The target was a bacterial RNA 2',3'-cyclic phosphodiesterase: MRMANVRTFIAVNLGSSLHEKLAEVLEKFASSKASVKWVTPENAHLTLKFLGNVEESRLPDVSAACKRAVQGSKPVDIEVRAVGCFPTMKRPRVVWLGIQKGADELKELQHKVEAELERVGFPREDREFKAHLTIGRVKGQQGLSRLCQLIEAERGIFIGPMCVEKISIMKSQLRPAGPIYTELEAIPLE

The starting design was a 64-residue minibinder: MTEEEREEKIRRLAREMYKVYKEAGGDLELLLEYIYYLYKMNPDVDVDREEIRRAFKLFLEMIK

This is the structural model for those sequences.
């Protein structure tokens, strides 16, 4: 008998105070007519760890690990600033927003989350964490030159400040109309 | 998903890895960073770690 699986990830969600500004920026980039699936402000997040399919019976272990990870971590003031493409501006596949202020503190928090999750059976990644928010995924070649021009013009864009006061254990459900994210648990920082 | 559908998915992933690798001028490090951000750290994409691992093995055969 198969146990139910939950697509699970640990994230910091974009503060609602920044949603309007992000929506304005997304409208600007969408004017390129580029073939991009843009992320709604409500879904925008900074992923700390993607666990993939997790047996429902293991979710308590994930919760306990995340609670241990945040011990001694104070809320972090961050600035959401800068926009770019990945992997290259010549052939972009992702549009991202950067984190300037608070990036080192988030990296430290991510390391603790990853370490505690490893102790309960979720392997570490062998690459260094770089705090960012994905805001768009390229689906085709239309409009990419114009989009890249807009992104370069807005390279240093300031979205705004926010305080990271919690991490969230999230469920992802993939749907044709886009992903549905559900917060399974909010774990406040100390 | 059937195993046949999963195998086709894996082959598509390997072809995408090859395309990104060639576009990057044969820069394997840039491909590894792509895999990390677009698949391993991405809750929007229906790809698991075993599928990524299998696709990367196929990709390595394609560049031999």
């Amino acid at each position: 008998m198969r146990m139910a699986n939950v697509r699970t990830f640990i994230a910091v969600n974009l503060g609602s105070s920044l949603h309007e500004k992000l929506a304005e920026v997304l409208e600007k980039f969408a004017s390129s007519k580029a073939s991009v699936k843009w992320v709604t402000p409500e879904n925008a997040h900074l992923t700390l760890k993607f666990l993939g399919n997790v047996e429902e019976s293991r979710l308590p272990d994930v919760s306990a690990a995340c609670k241990r990870a945040v011990q001694g971590s104070k809320p972090v003031d961050i600035e959401v600033r800068a926009v770019g493409c990945f992997p290259t501006m010549k052939r972009p596949r992702v549009v991202w927003l950067g984190i300037q202020k608070g990036a080192d503190e988030l990296k430290e928090l991510q390391h603790k989350v990853e370490a505690e999750l490893e102790r309960v059976g979720f392997p570490r990644e062998d690459r260094e964490f770089k705090a960012h928010l994905t805001i768009g995924r390229v689906k085709g070649q239309q409009g990419l030159s114009r989009l890249c021009q807009l992104i370069e013009a807005e390279r240093g864009i300031f979205i705004g400040p926010m305080c990271v006061e919690k991490i969230s254990i999230m469920k992802s459900q993939l749907r044709p109309a886009g992903p549905i994210y559900t917060e399974l648990e909010a774990i406040p920082l100390e | 998903m059937t195993e046949e559908e999963r195998e086709e998915k894996i082959r598509r992933l390997a072809r995408e890895m090859y395309k990104v690798y060639k576009e990057a001028g044969g820069d394997l490090e840039l491909l590894l960073e792509y895999i990390y951000y677009l698949y391993k750290m991405n809750p929007d994409v229906d790809v698991d770690r075993e599928e990524i691992r299998r696709a990367f093995k196929l990709f390595l055969e394609m560049i031999k």

The site lay on target strands bearing aromatic residues (Phe9, Phe50, Phe86, Tyr181) and arginines (Arg7, Arg93, Arg137), bordered by loops carrying Arg91, Glu125 and Arg127. The binder met it mainly with helix 2 and the following loop. All structures and outcomes here were computed, and remain unverified by experiment. Each trial was compared with the template, the best design up to that point.

The interface after K40R was predicted to be about as stable as before. Lys40, in binder helix 2, had formed a salt bridge with target Glu125. Arginine kept it and also reached Asp126, but the extra pairing brought no evident benefit, and lysine stayed.

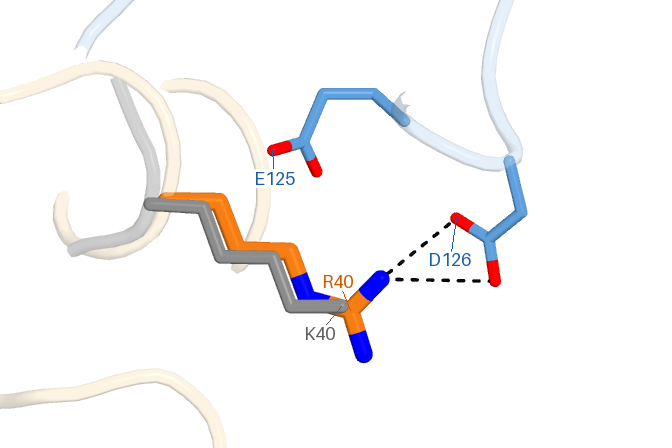
K40R beside target Glu125 and Asp126, with the old side chain gray, the new one orange and target residues blue. The close-ups each come from a single predicted structure, whose polar contacts are dashed; the text counts only contacts that most of the models share.

Variant Y36R/R49F was predicted to be strongly affinity-lowering. Tyr36 in helix 2 had rested against target Glu125 and Arg127, while Arg49 in helix 3 had paired with Glu125. The variant could not be docked reliably, so repulsion from Arg127 and loss of the salt bridge were only possible explanations.

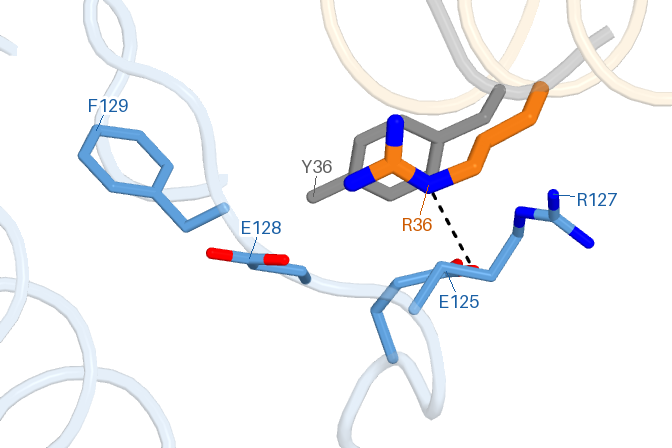
Y36R with target Glu125, Arg127, Glu128 and Phe129.

With E23D and R49K, the binder was expected to bind less avidly. Glu23 in helix 1 had touched target Arg91 and paired with Arg93. Both mutations preserved charge but shortened reach, which may have strained the salt bridges, although no dependable pose emerged to show it.

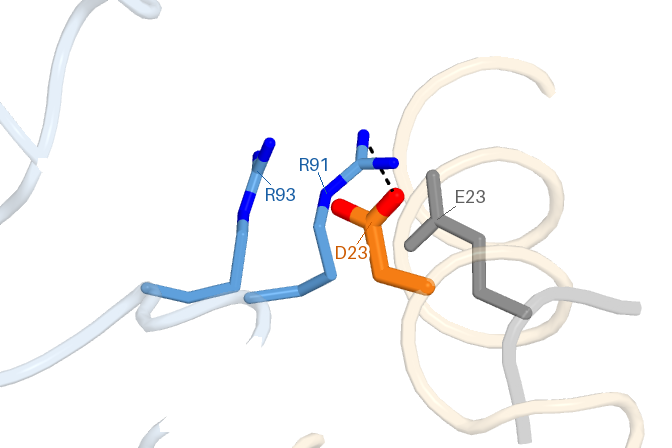
E23D with target Arg91 and Arg93.

The modelled interface after E23Y and K40M was less stable. Tyrosine still lay against target Arg91 but lost the salt bridge to Arg93, and methionine only grazed Phe50 and Glu125. A new pairing of binder Glu33 with target Arg127 apparently did not make up for the two lost.

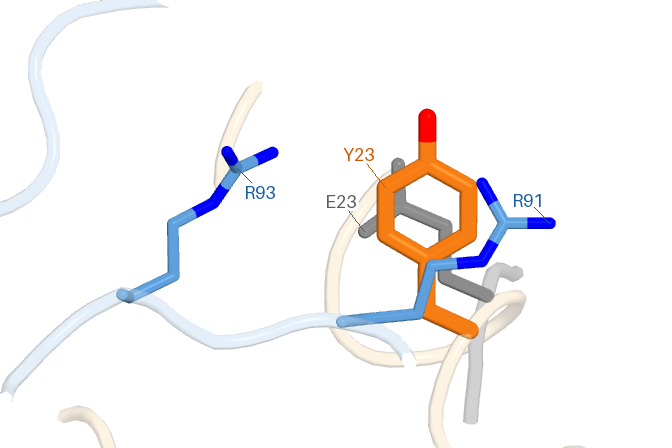
E23Y with target Arg91 and Arg93.

Variant Y36R/Y39F was computed to be affinity-lowering, and its placement was uncertain. Tyr39 in helix 2 had only brushed target Phe50. Suspicion fell on Y36R, now shared by two weaker variants, but it was never tested alone.

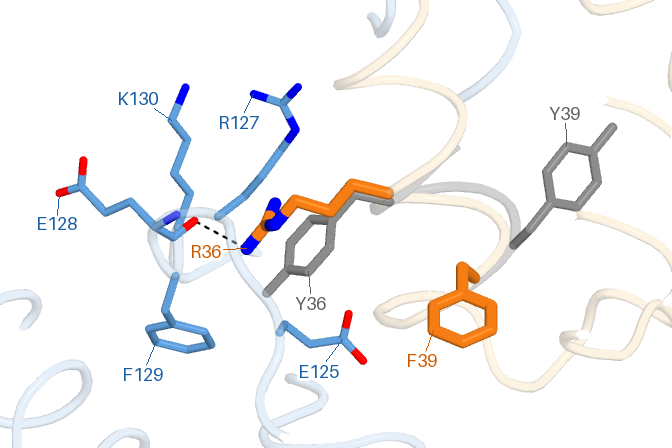
Y36R and Y39F with target Glu125, Arg127, Glu128, Phe129 and Lys130.

With E33Q and V45I, the binder was expected to bind much as before. In helix 2, glutamine gave up the salt bridge from Glu33 to target Lys130 and most of its contact with Phe86. In the loop, isoleucine kept the backbone hydrogen bond to target Arg7 and added packing against Arg137. The effects may have cancelled or both been small, and the starting design remained the template.

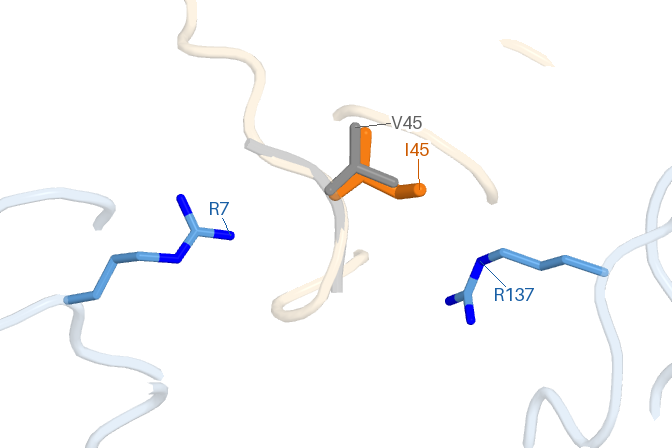
V45I with target Arg7 and Arg137.

The interface after L38S and P43Q was predicted to be more stable, and this variant became the template. Pro43, in the binder loop, had sat against target Phe9, Phe50 and Tyr181. Glutamine kept these contacts and the backbone bonds to Arg7 and Ser172, while adding hydrogen bonds to His45 and Tyr181. Its amide plausibly satisfied polar groups that proline could not, though the mutations were not separated. In helix 2, Ser38 gave up most of leucine's contact with target Val94, Lys40 left Glu125, and Met41 gained packing.

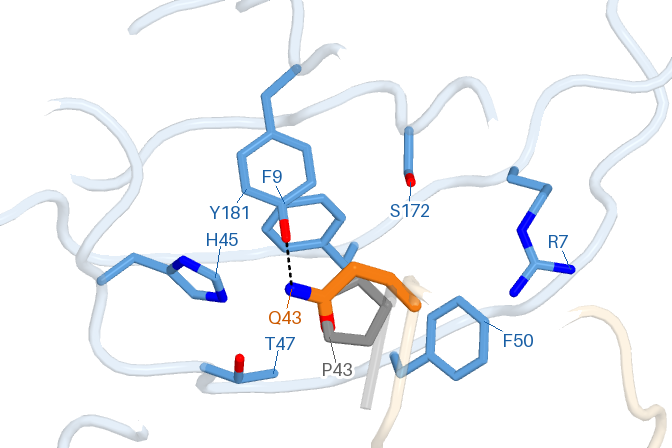
P43Q with target Arg7, Phe9, His45, Thr47, Phe50, Ser172 and Tyr181.

Variant K19E/E29I was predicted to be strongly affinity-lowering. Reversing the charge of Lys19 in helix 1 might have relieved repulsion from target Arg93, whereas isoleucine removed a helix 2 carboxylate that had paired with Arg127. Without a trustworthy pose, the cause remained open.

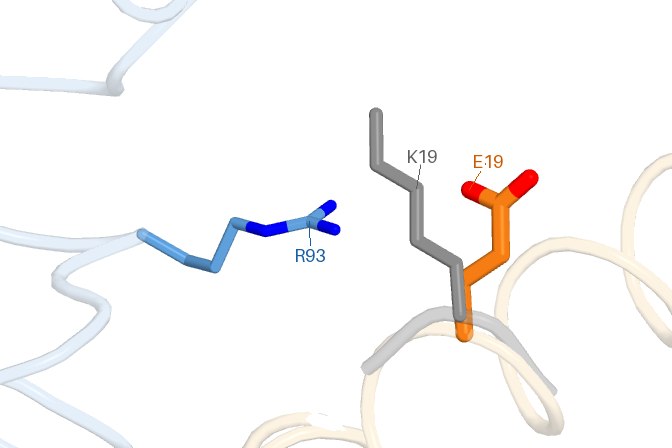
K19E with target Arg93.

With V20L, the binder was expected to bind more avidly, and the mutation entered the template. Leucine in helix 1 only grazed target Arg93, much as valine had, but the surroundings shifted. Binder Glu23 gained a backbone hydrogen bond to Arg91 and contact with Gln141, and Leu30 settled against Arg91. Binder Lys19 and Glu16 both left Arg93, ending a repulsion and a salt bridge. The larger side chain probably acted by reseating the binder.

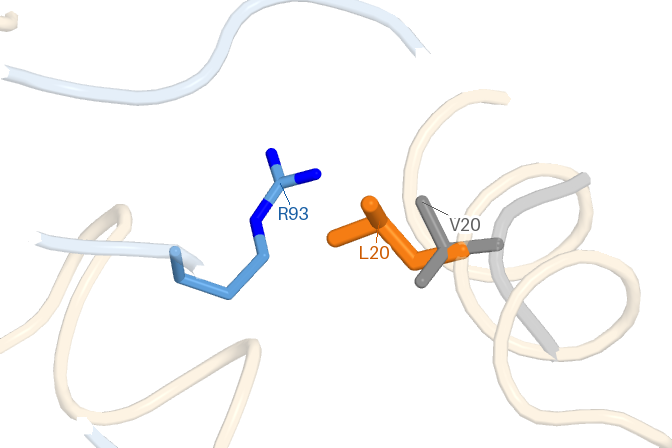
V20L with target Arg93, the old binder laid onto the new pose.

The modelled interface after Q43S and D48L was far less stable. Serine still touched target Phe50 but lost Phe9 and the hydrogen bond to His45, presumably being too short to span the pocket. Loop position 48 made no lasting target contact with either residue, although an indirect effect could not be excluded.

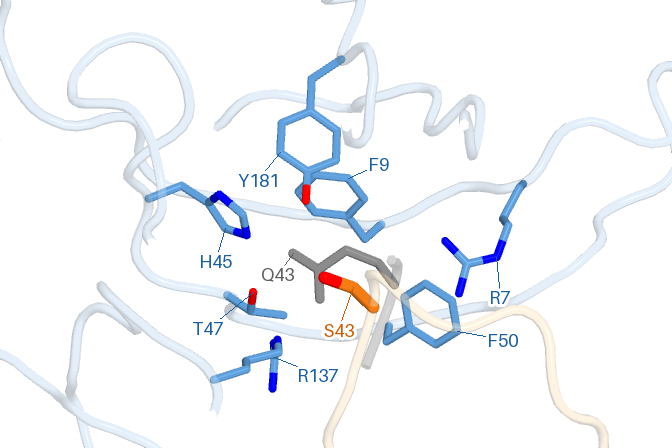
Q43S with target Arg7, Phe9, His45, Thr47, Phe50, Arg137 and Tyr181.

Variant L30E was computed to be strongly affinity-lowering. Leucine in helix 2 had packed against target Arg91; glutamate formed a salt bridge with it and touched Pro87 and Thr88. Meanwhile, binder Glu23 lost its backbone bond to Arg91 and its contact with Gln141, and Glu33 lost its pairing with Arg127. The new ion pair probably could not repay these losses and the cost of partly burying a charge.

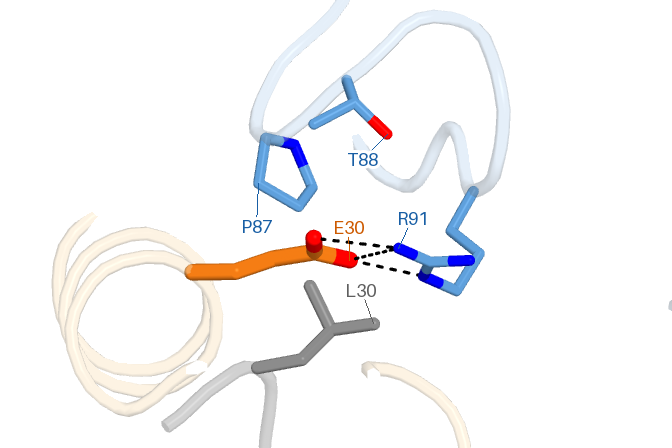
L30E with target Pro87, Thr88 and Arg91.

With E33D and D46E, the binder was expected to bind far less avidly. Asp33 kept the salt bridge to target Arg127 but lost glutamate's packing on Pro87, while loop position 46 still touched Leu174. Binder Leu30 and Tyr34 both came away from Arg91, suggesting that the shorter acid had pulled helix 2 out of place, though its effect was not isolated.

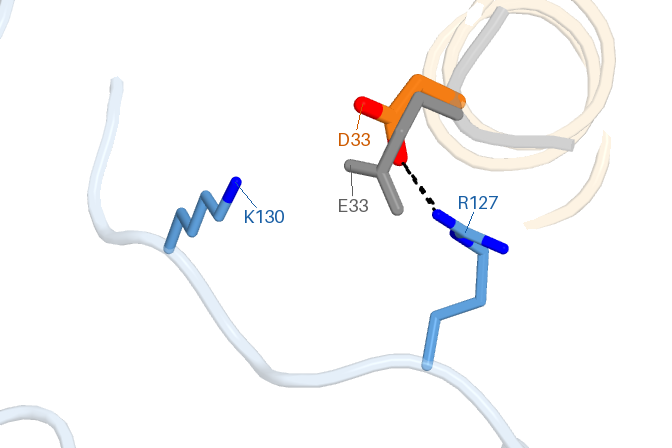
E33D with target Arg127 and Lys130, the old binder laid onto the new pose.

The interface after D44N and V45I was predicted to be far less stable. Asparagine in the binder loop preserved the contact with target Pro179 and the hydrogen bond to Tyr181, but lost the salt bridge to Arg137. Since Ile45 kept its backbone bond to target Arg7 and had been tolerated in an earlier pair, the missing charge was the likelier cause.

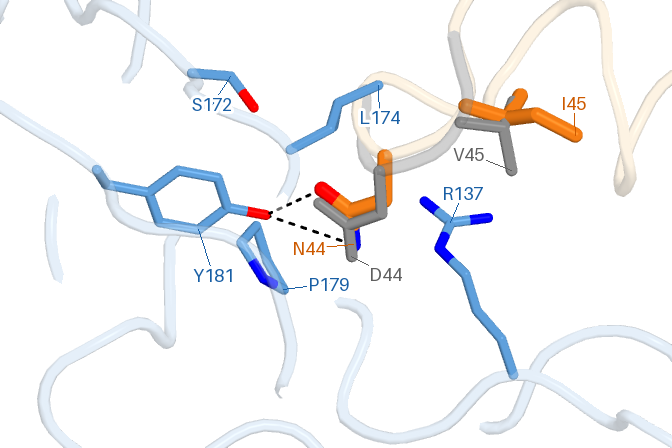
D44N and V45I with target Arg137, Ser172, Leu174, Pro179 and Tyr181.

Variant E33W/Q43W was computed to be affinity-lowering. Trp33 lay against target Pro87 and Arg127 without a salt bridge. Trp43 touched Thr47 and Phe50 but lost Phe9 and the hydrogen bond to His45. At neither position did aromatic bulk appear to replace the polar interaction.

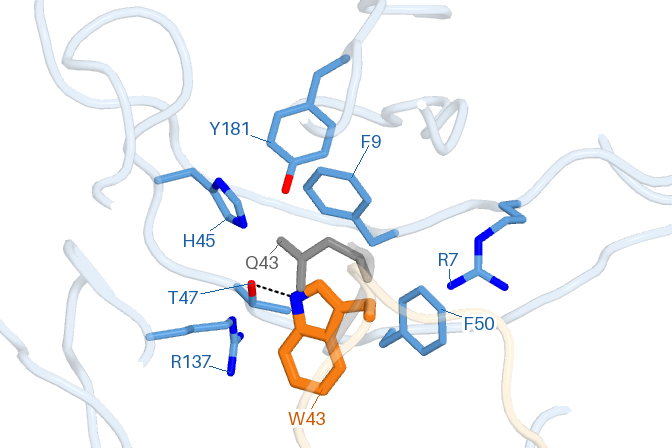
Q43W with target Arg7, Phe9, His45, Thr47, Phe50, Arg137 and Tyr181.

With Y34M and M41E, the binder was expected to bind more avidly, and both helix 2 mutations joined the template. Met34 covered target Pro87, Arg91 and Arg93, as tyrosine had. Glu41 exchanged packing on target Glu125 for a salt bridge to Arg137, already paired with binder Asp44. That second acid offered a plausible explanation, but flexible methionine may also have helped, as binder Leu30 now reached Pro87.

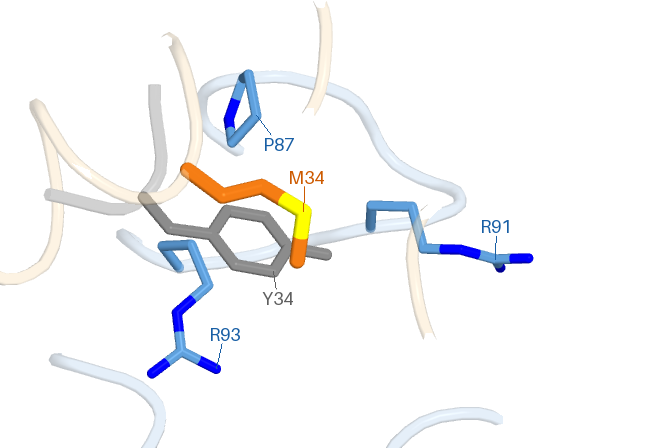
Y34M with target Pro87, Arg91 and Arg93.

The modelled interface after E23V and D48S was about as stable as before, and the template stood. Val23 lost a hydrogen bond to target Gln141 but kept its packing there and the backbone bond to Arg91. Glu23 had already ceased to pair with Arg93, which may explain why its charge was dispensable. Position 48 again stayed clear of the target.

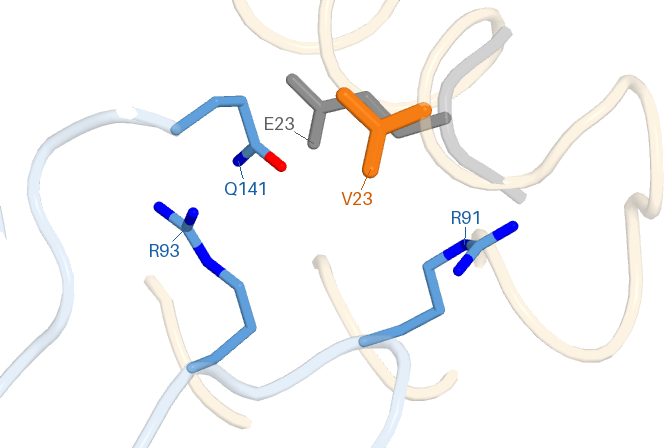
E23V with target Arg91, Arg93 and Gln141.

The best design carried V20L, Y34M, L38S, M41E and P43Q, and was predicted to bind far better than the starting design: MTEEEREEKIRRLAREMYKLYKEAGGDLELLLEMIYYSYKENQDVDVDREEIRRAFKLFLEMIK

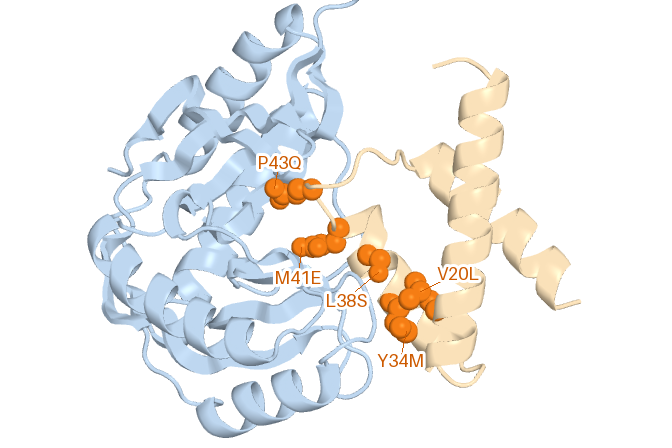
The final complex, with the target pale blue, the binder pale orange and side chains that differ from the start as orange spheres.

The predictions favored a binder anchored by the end of helix 2 and its loop. Glutamine suited position 43, packing among target Phe9, Thr47 and Phe50 while hydrogen-bonding to His45 and Thr47. Acids at 41 and 44 engaged target Arg137, and the backbone at 43 and 45 held Arg7. Around target Pro87, Arg91 and Arg93, the preference was for nonpolar side chains at 20, 30 and 34, with Ser38 hydrogen-bonding to Arg93. Binder Tyr37 covered target Phe86, Pro87 and Val94, while Glu33 and Tyr36 met Arg127.

The clearest change to avoid was an acid at 30, despite its salt bridge. With less certainty, because they came in pairs, the predictions also argued against neutralizing 44, placing serine or tryptophan at 43, aspartate or tryptophan at 33, or arginine at 36.